# A minibinder against a Herbaspirillum response regulator

The target is a response regulator with a CheY-like receiver domain and a winged-helix DNA-binding domain, from an unclassified Herbaspirillum. The sequence may cover only one domain.

Target sequence: MKPPIILMIESNGEAIELARFALWRSNFHCILQWYDDADAASERLLHRRRAGPDRQLPRLVLLDPAMMENNGLEFIRAMRSGRATRNIPIVVFADADYPPAMNDLLDAGANEYLQKPEAADDYMQTLLDCVERWGRGRAARQA

Starting binder, 90 residues: MRIEVELRLPLAPGEQELLASIPADIDDEDVAARLVRALRQALADGYDPSQVSVRIRRPDGSGVWARIEPDADEDELVRIYRELVEVMRQ

Predicted complex (target, then binder):
Amino acid sequence: MKPPIILMIESNGEAIELARFALWRSNFHCILQWYDDADAASERLLHRRRAGPDRQLPRLVLLDPAMMENNGLEFIRAMRSGRATRNIPIVVFADADYPPAMNDLLDAGANEYLQKPEAADDYMQTLLDCVERWGRGRAARQA
Amino acid sequence: MRIEVELRLPLAPGEQELLASIPADIDDEDVAARLVRALRQALADGYDPSQVSVRIRRPDGSGVWARIEPDADEDELVRIYRELVEVMRQ
Repeated sequence: MKPPIILMIESNGEAIELARFALWRSNFHCILQWYDDADAASERLLHRRRAGPDRQLPRLVLLDPAMMENNGLEFIRAMRSGRATRNIPIVVFADADYPPAMNDLLDAGANEYLQKPEAADDYMQTLLDCVERWGRGRAARQA
Repeated sequence: MRIEVELRLPLAPGEQELLASIPADIDDEDVAARLVRALRQALADGYDPSQVSVRIRRPDGSGVWARIEPDADEDELVRIYRELVEVMRQ
């Protein structure tokens, strides 16, 4: 009965702390994992495959596109090419003033593109709504 | 790998009470026992143990976090800690 992993690729420490507080307050059963280094995140998900049968992949990836070259297009495409990773939900969670990239990222295979609210309470609610949509059961969210 | 293991109580967004902080190596065998002692001390100080969480950070800024389940006991704290260590190793 391993808790699902929600993985954030995010360099803003305040955003990570808000996510922790939101998940704690909501009693959402999960492990929050985060990387503030895009190469480390990519290595764990894409470039180093462990043969071990117990490797636990995330249930949901929250990606800040500013962390990645080319808005994360290559990362998303690589995730969709791997048999173990192709069905993992990827939600792009971008700053409100981030340059337009939504159509390219959705076309590459992102499941959702969200703008980060500036107010802390709105950020936390947006994150919780996202985790509820994708973090529990992917089939229940297709319609 | 050097890690920092924390038992925390979130007070508000961006505010937390640090109940214990344990600098360690990821392979240190005594960290789970030290967490259990910290939880017992928090109970003695009147904190609700079901409201605390565990955070493990690396020096590179990455980390893992999980809350303790509302009905958890000391065995569950140890199990959650071990799960977090396994995730960090991946």

## The site

The binder's fourth strand pairs with a target strand through backbone hydrogen bonds to Leu32 and Trp34. Beside these, a target helix presents Glu17, Arg20, Phe21, Leu23 and Trp24 to the binder's sheet. The binder's second helix lies against target Ile5 and Ile31.

All structures and binding effects here are computed, not measured, and may be mistaken. Each trial mutates the template, the best binder so far, and is judged against it.

## Trial 1: Ser62Glu and Arg89Pro

Binder Ser62 rests against target Tyr35, while Arg89, in the second helix, has no stable partner. With both mutated, computed binding goes down. Pro89 meets target Gln33 and Tyr35, but Glu62 approaches target Asp36 and Asp37. Charge repulsion or a proline-distorted helix could be responsible.

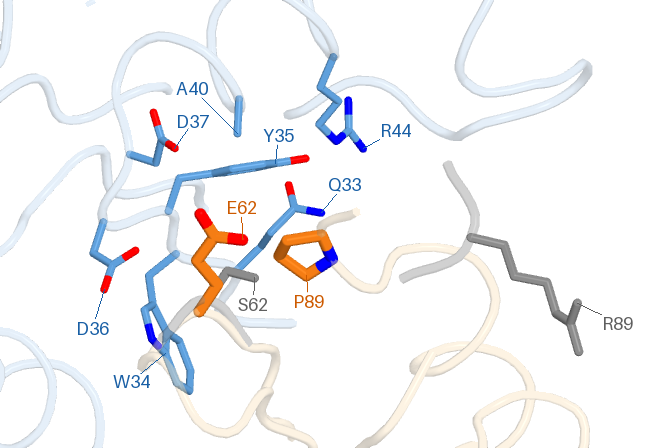
Ser62Glu and Arg89Pro near target Gln33, Tyr35, Asp36 and Asp37, with old side chains gray, new ones orange and target residues blue. The close-ups each come from a single predicted structure, whose polar contacts are dashed; the description keeps to bonds found in a majority of the models.

## Trial 2: Trp65Gly and Met88Gln

Trp65, on the pairing strand, nestles among target Arg20, Leu23, Trp24, Leu32 and Trp34; binder Met88 makes no lasting contact. The predicted effect is strongly negative, and no reliable complex emerges. Losing the indole ring is the likeliest cause, although the second mutation may contribute.

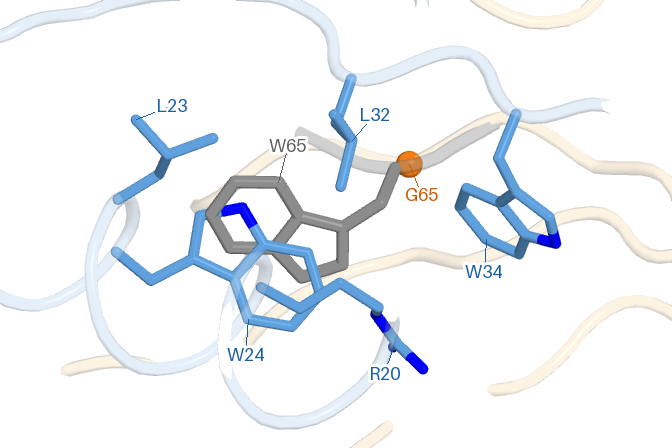
Trp65Gly with target Arg20, Leu23, Trp24, Leu32 and Trp34.

## Trial 3: Val87His and Met88Leu

Of these neighbors in the binder's second helix, only Val87 engages the target, at Ile5. The calculation strongly disfavors the pair. His87 reaches target Ile5, Ile31, Gln33 and Gln56, while Leu88 stays uninvolved. The added contacts may not repay placing a polar ring against aliphatic side chains.

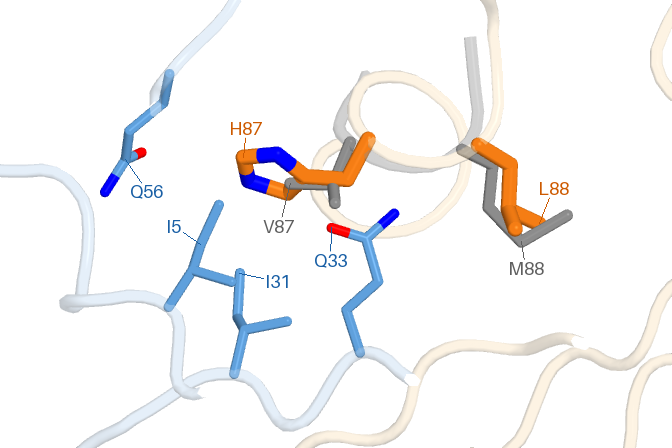
Val87His and Met88Leu with target Ile5, Ile31, Gln33 and Gln56.

## Trial 4: Ala12Trp and Leu84Trp

Binder Ala12 grazes target Phe21, and Leu84 sits against target Ile31. Computed binding falls sharply, leaving the binder's placement uncertain. Tryptophan may be too bulky at either position.

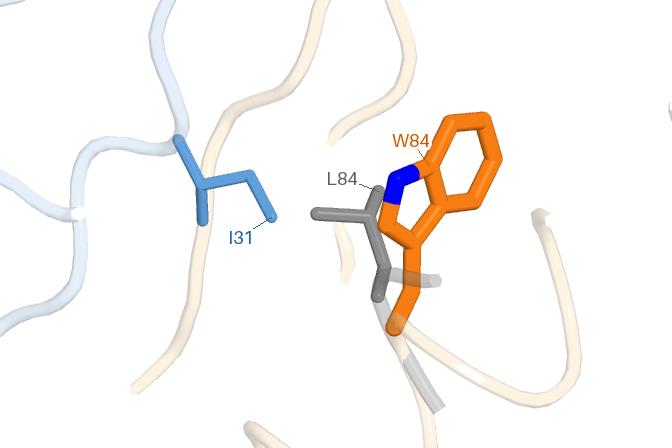
Leu84Trp beside target Ile31.

## Trial 5: Gln16Trp and Trp65Leu

Binder Gln16 hydrogen-bonds to target Glu17 and Arg20, while Trp65 spans the target's helix and strand. The mutations are predicted to be highly deleterious, with no dependable binding geometry. Leucine probably cannot cover the indole's footprint, and the glutamine's polar bonds may also be missed.

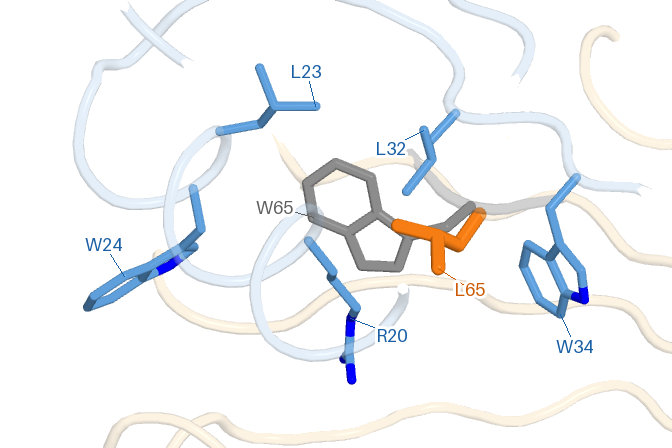
Trp65Leu among target Arg20, Leu23, Trp24, Leu32 and Trp34.

## Trial 6: Val64Met and Glu69His

Val64, on the pairing strand, touches target Gln33, and the binder's loop residue Glu69 hydrogen-bonds to target His29. Computed binding drops steeply. No well-defined complex is available to explain why, though replacing a β-branched residue could weaken the strand.

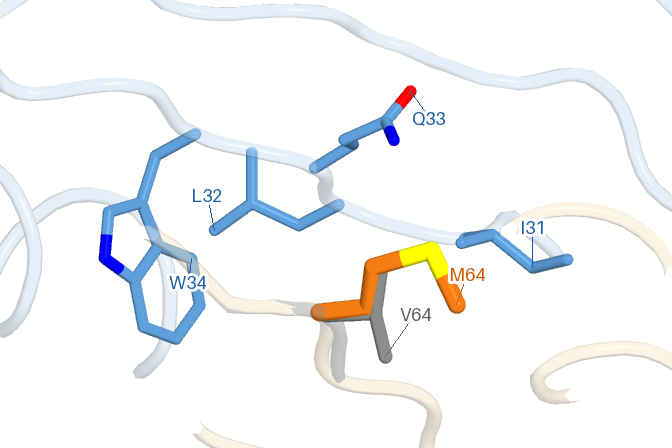
Val64Met beside target Ile31 through Trp34.

## Trial 7: Arg8Tyr and Leu84Glu

Binder Arg8 lies near the similarly charged target Arg20, and Leu84 covers target Ile31. The predicted effect is negative. Tyr8 hydrogen-bonds to target Arg20 and Glu84 to target Gln33, but binder Gln16 loses its hydrogen bonds and Trp65 parts from target Trp34. The new polar contacts may not offset these losses and the removal of leucine.

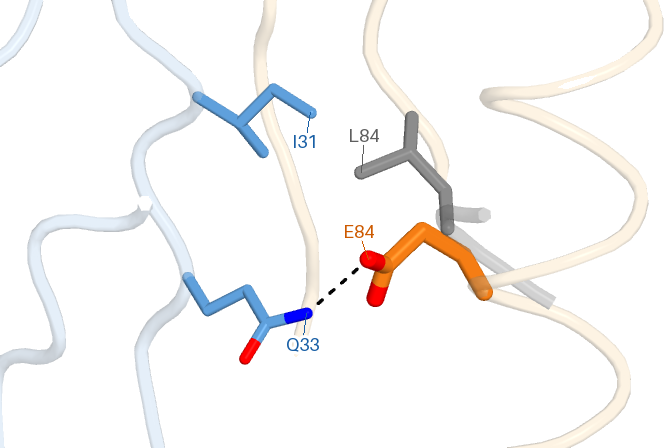
Leu84Glu with target Ile31 and Gln33, the old binder superimposed on the new pose.

## Trial 8: Glu69Arg and Glu83Asp

Binder Glu69 bonds to target His29, while Glu83 only brushes target Lys2 and Ile31. Computed binding goes up, and both mutations enter the template. Arg69 lies against the histidine, and Asp83 remains peripheral. Arginine's long side chain may suit the ring, but neither mutation is tested alone.

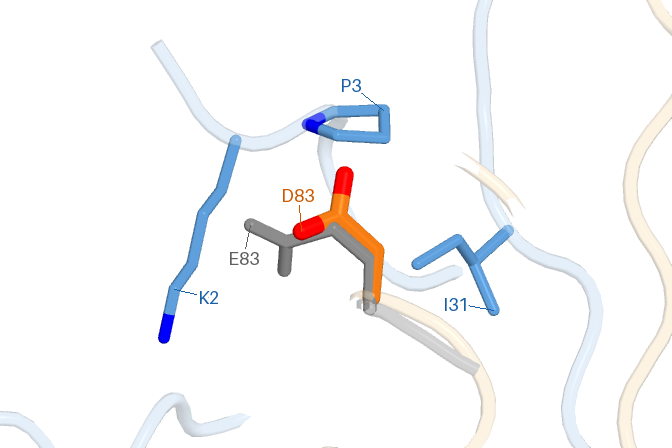
Glu83Asp near target Lys2, Pro3 and Ile31.

## Trial 9: Val64Ala and Leu84Asp

Binder Val64 and Leu84 contact target Gln33 and Ile31, respectively. This pair is heavily disfavored by the calculation, which yields no trustworthy arrangement. Both mutations remove nonpolar surface that probably supports docking along the target strand.

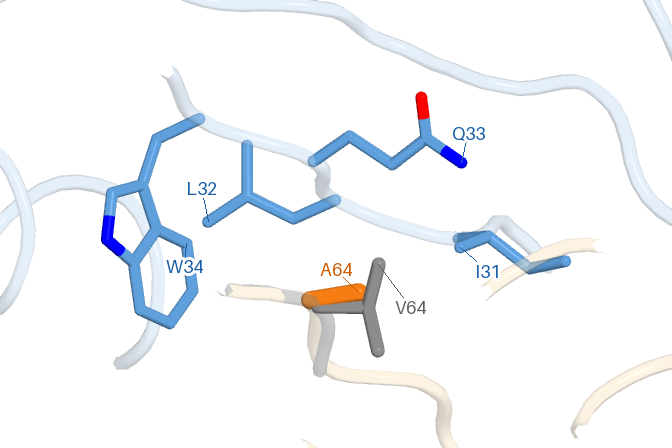
Val64Ala beside target Ile31 through Trp34.

## Trial 10: Leu9Lys and Ser53Thr

Neither Leu9, in the binder's first strand, nor Ser53, in its third, consistently touches the target. The pair is predicted to be beneficial and joins the template. Thr53 now meets target Trp24, whose backbone-mediated hydrogen bond switches from binder Gln51 to Ser50. Binder Arg8 is no longer close to target Arg20. Threonine's extra methyl plausibly helps, although Lys9, still without a partner, could act indirectly.

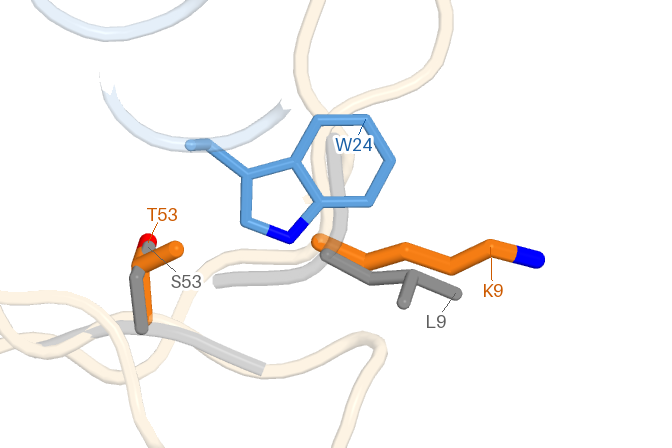
Ser53Thr and Leu9Lys with target Trp24.

## Trial 11: Trp65Gln and Asp83Asn

Binder Trp65 occupies the center of the site, whereas Asp83 skims target Lys2, Pro3 and Ile31. Computed binding goes down. Gln65 keeps the backbone bond to target Leu32 and touches target Arg20 and Trp34, but gives up Leu23 and Trp24. Asn83 remains marginal, so lost hydrophobic packing is the likelier cause.

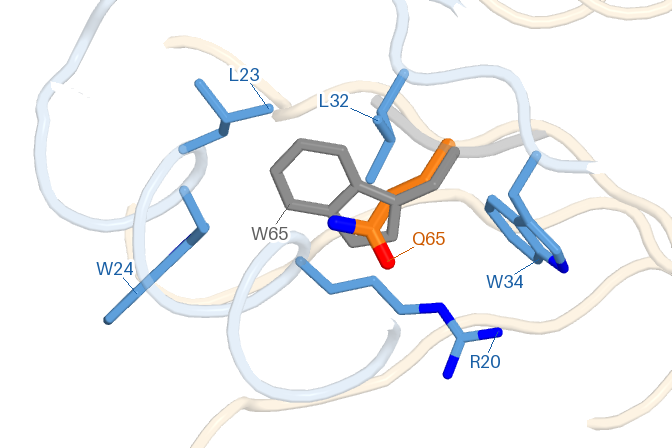
Trp65Gln with target Arg20, Leu23, Trp24, Leu32 and Trp34.

## Trial 12: Ala12Arg and Glu86Lys

Binder Ala12 lightly touches target Phe21, and Glu86 forms a salt bridge with target Lys2. The pair is predicted to be neutral and is not kept. Arg12 still only grazes the ring, while Lys86 now faces a like charge, suggesting that the bridge contributes little.

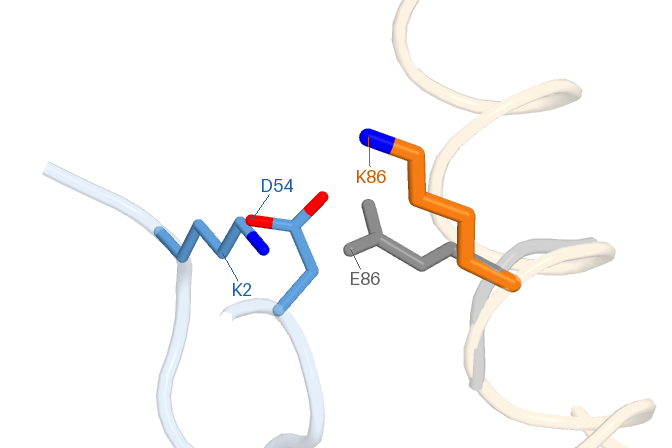
Glu86Lys near target Lys2 and Asp54.

## Trial 13: Glu15Arg and Trp65Gln

Binder Glu15 has no regular partner, while Trp65 has several, including target Leu23 and Trp24. The calculation disfavors the change. Arg15 finds no contact, and Gln65 again loses those two. The same result with a different companion mutation points toward the missing indole.

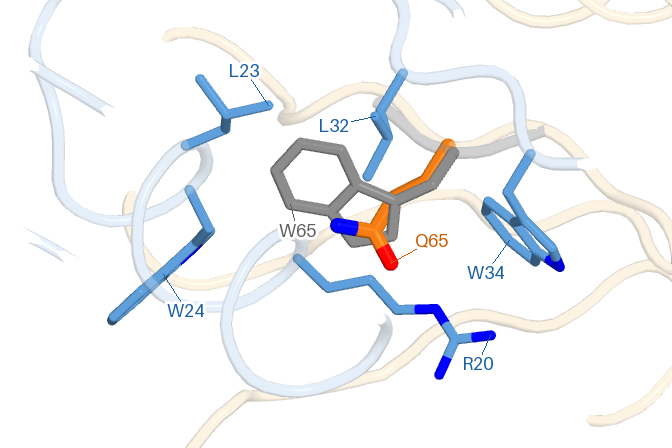
Trp65Gln amid target Arg20, Leu23, Trp24, Leu32 and Trp34.

## Trial 14: Pro10Gln and Ser62Tyr

Binder Pro10 lies against target Phe21 and Trp24, and Ser62 against target Tyr35. The predicted effect is large and negative. Gln10 retains both aromatic partners, and Tyr62 adds hydrogen bonds to target Gln33 and Arg44. The contacts do not explain the decline; proline's rigidity may matter.

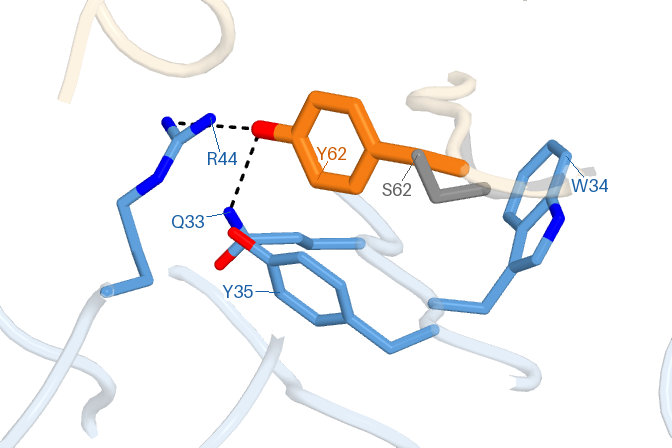
Ser62Tyr with target Gln33, Trp34, Tyr35 and Arg44.

## Trial 15: Arg55Trp and Gly63Met

Binder Arg55 forms a salt bridge with target Glu17, near target Arg20 and Trp34. Binder Gly63 pairs with that tryptophan's backbone. Computed binding goes down markedly. Trp55 leans on target Arg20, and Met63 on target Trp34, which loses contacts with binder Gly61 and Trp65. A side chain at position 63 may crowd these neighbors away.

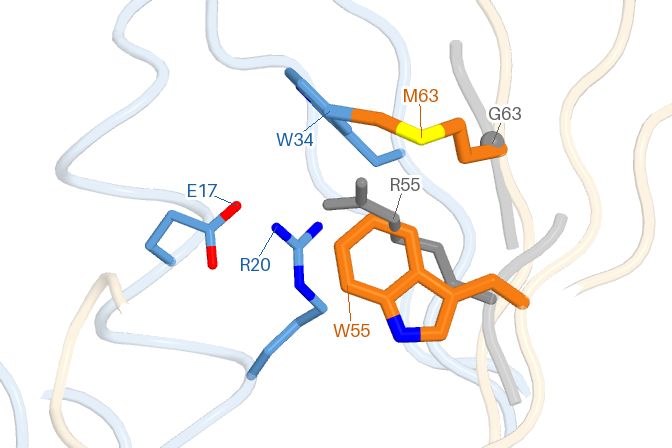
Gly63Met and Arg55Trp with target Glu17, Arg20 and Trp34.

## Trial 16: Gly63Lys and Ala66Leu

On the binder's pairing strand, Gly63 bonds to target Trp34 and Ala66 just reaches target Cys30. The mutations are predicted to be severely deleterious, and no convincing complex forms. Crowding at position 63 is again plausible, though the leucine could share responsibility.

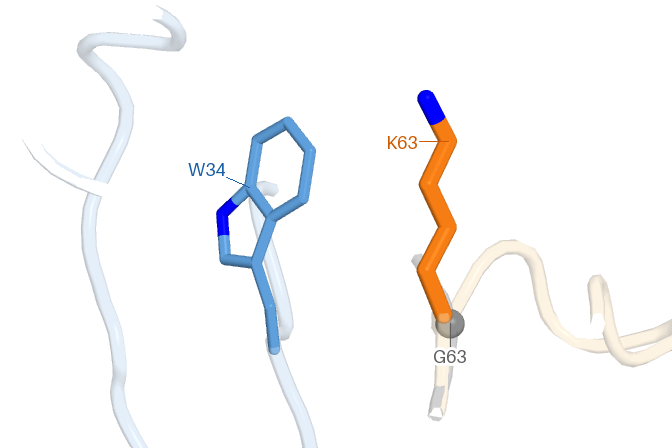
Gly63Lys beside target Trp34.

## Trial 17: Ala12Ser and Glu86Pro

Binder Ala12 borders target Phe21, and Glu86 pairs with target Lys2. The calculation strongly disfavors this combination. Ser12 remains marginal, and Pro86 has no stable partner. Since losing the salt bridge is tolerated in trial 12, disruption of the helix by proline seems the better explanation.

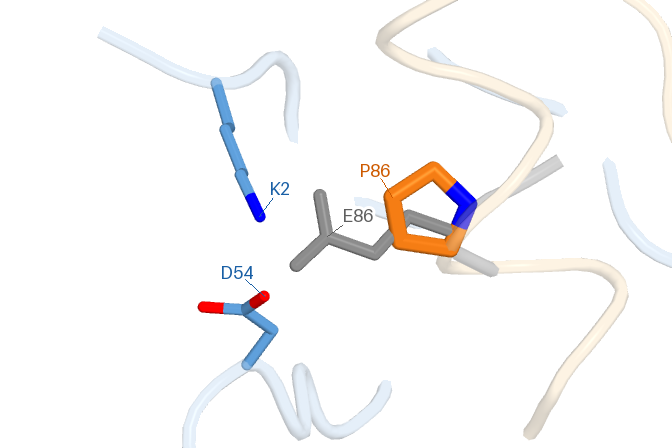
Glu86Pro near target Lys2 and Asp54.

## Trial 18: Arg55Glu and Arg58Ile

Binder Arg55 sits by the oppositely charged target residues Glu17 and Arg20, while Arg58 grazes target Tyr35. Computed binding is essentially unchanged, and the template stays. Glu55 bridges to target Arg20 instead of Glu17, and Ile58 makes no lasting contact. One salt bridge apparently substitutes for the other.

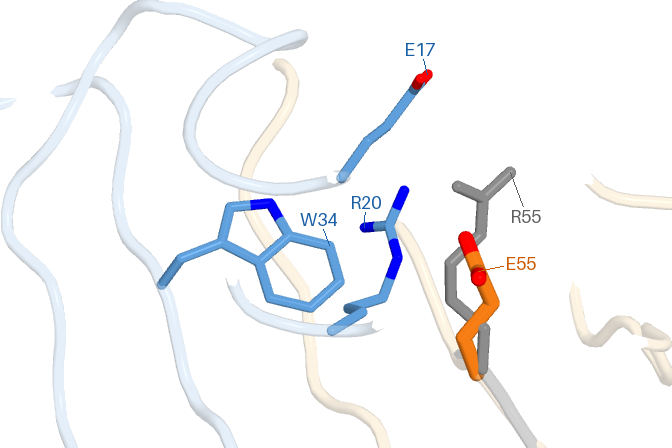
Arg55Glu with target Glu17, Arg20 and Trp34.

## The resulting design

The best design comes from trial 10 and carries Leu9Lys, Ser53Thr, Glu69Arg and Glu83Asp. Its predicted binding is far better than the starting binder's.

Final sequence: MRIEVELRKPLAPGEQELLASIPADIDDEDVAARLVRALRQALADGYDPSQVTVRIRRPDGSGVWARIRPDADEDELVRIYRDLVEVMRQ

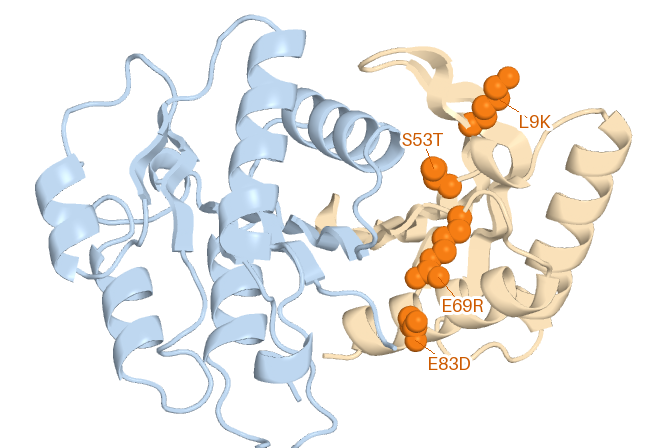
The final complex, with the target pale blue, the binder pale orange and side chains that differ from the start as orange spheres.

## What this target wants

The predictions favor a binder strand paired with target Leu32 and Trp34, carrying glycine at 63, valine at 64 and tryptophan at 65. Around it, they favor binder Pro10 and Thr53 against target Trp24, Arg69 against target His29, and the aliphatic Leu84 and Val87 against target Ile31 and Ile5. Either charge appears acceptable at binder positions 55 and 86.

Because the mutations come in pairs, these individual preferences remain inferences. The calculation disfavors designs that shrink Trp65, enlarge positions 62 or 63, put polar or bulky groups at 84 or 87, or introduce proline into the second helix, even when new contacts appear.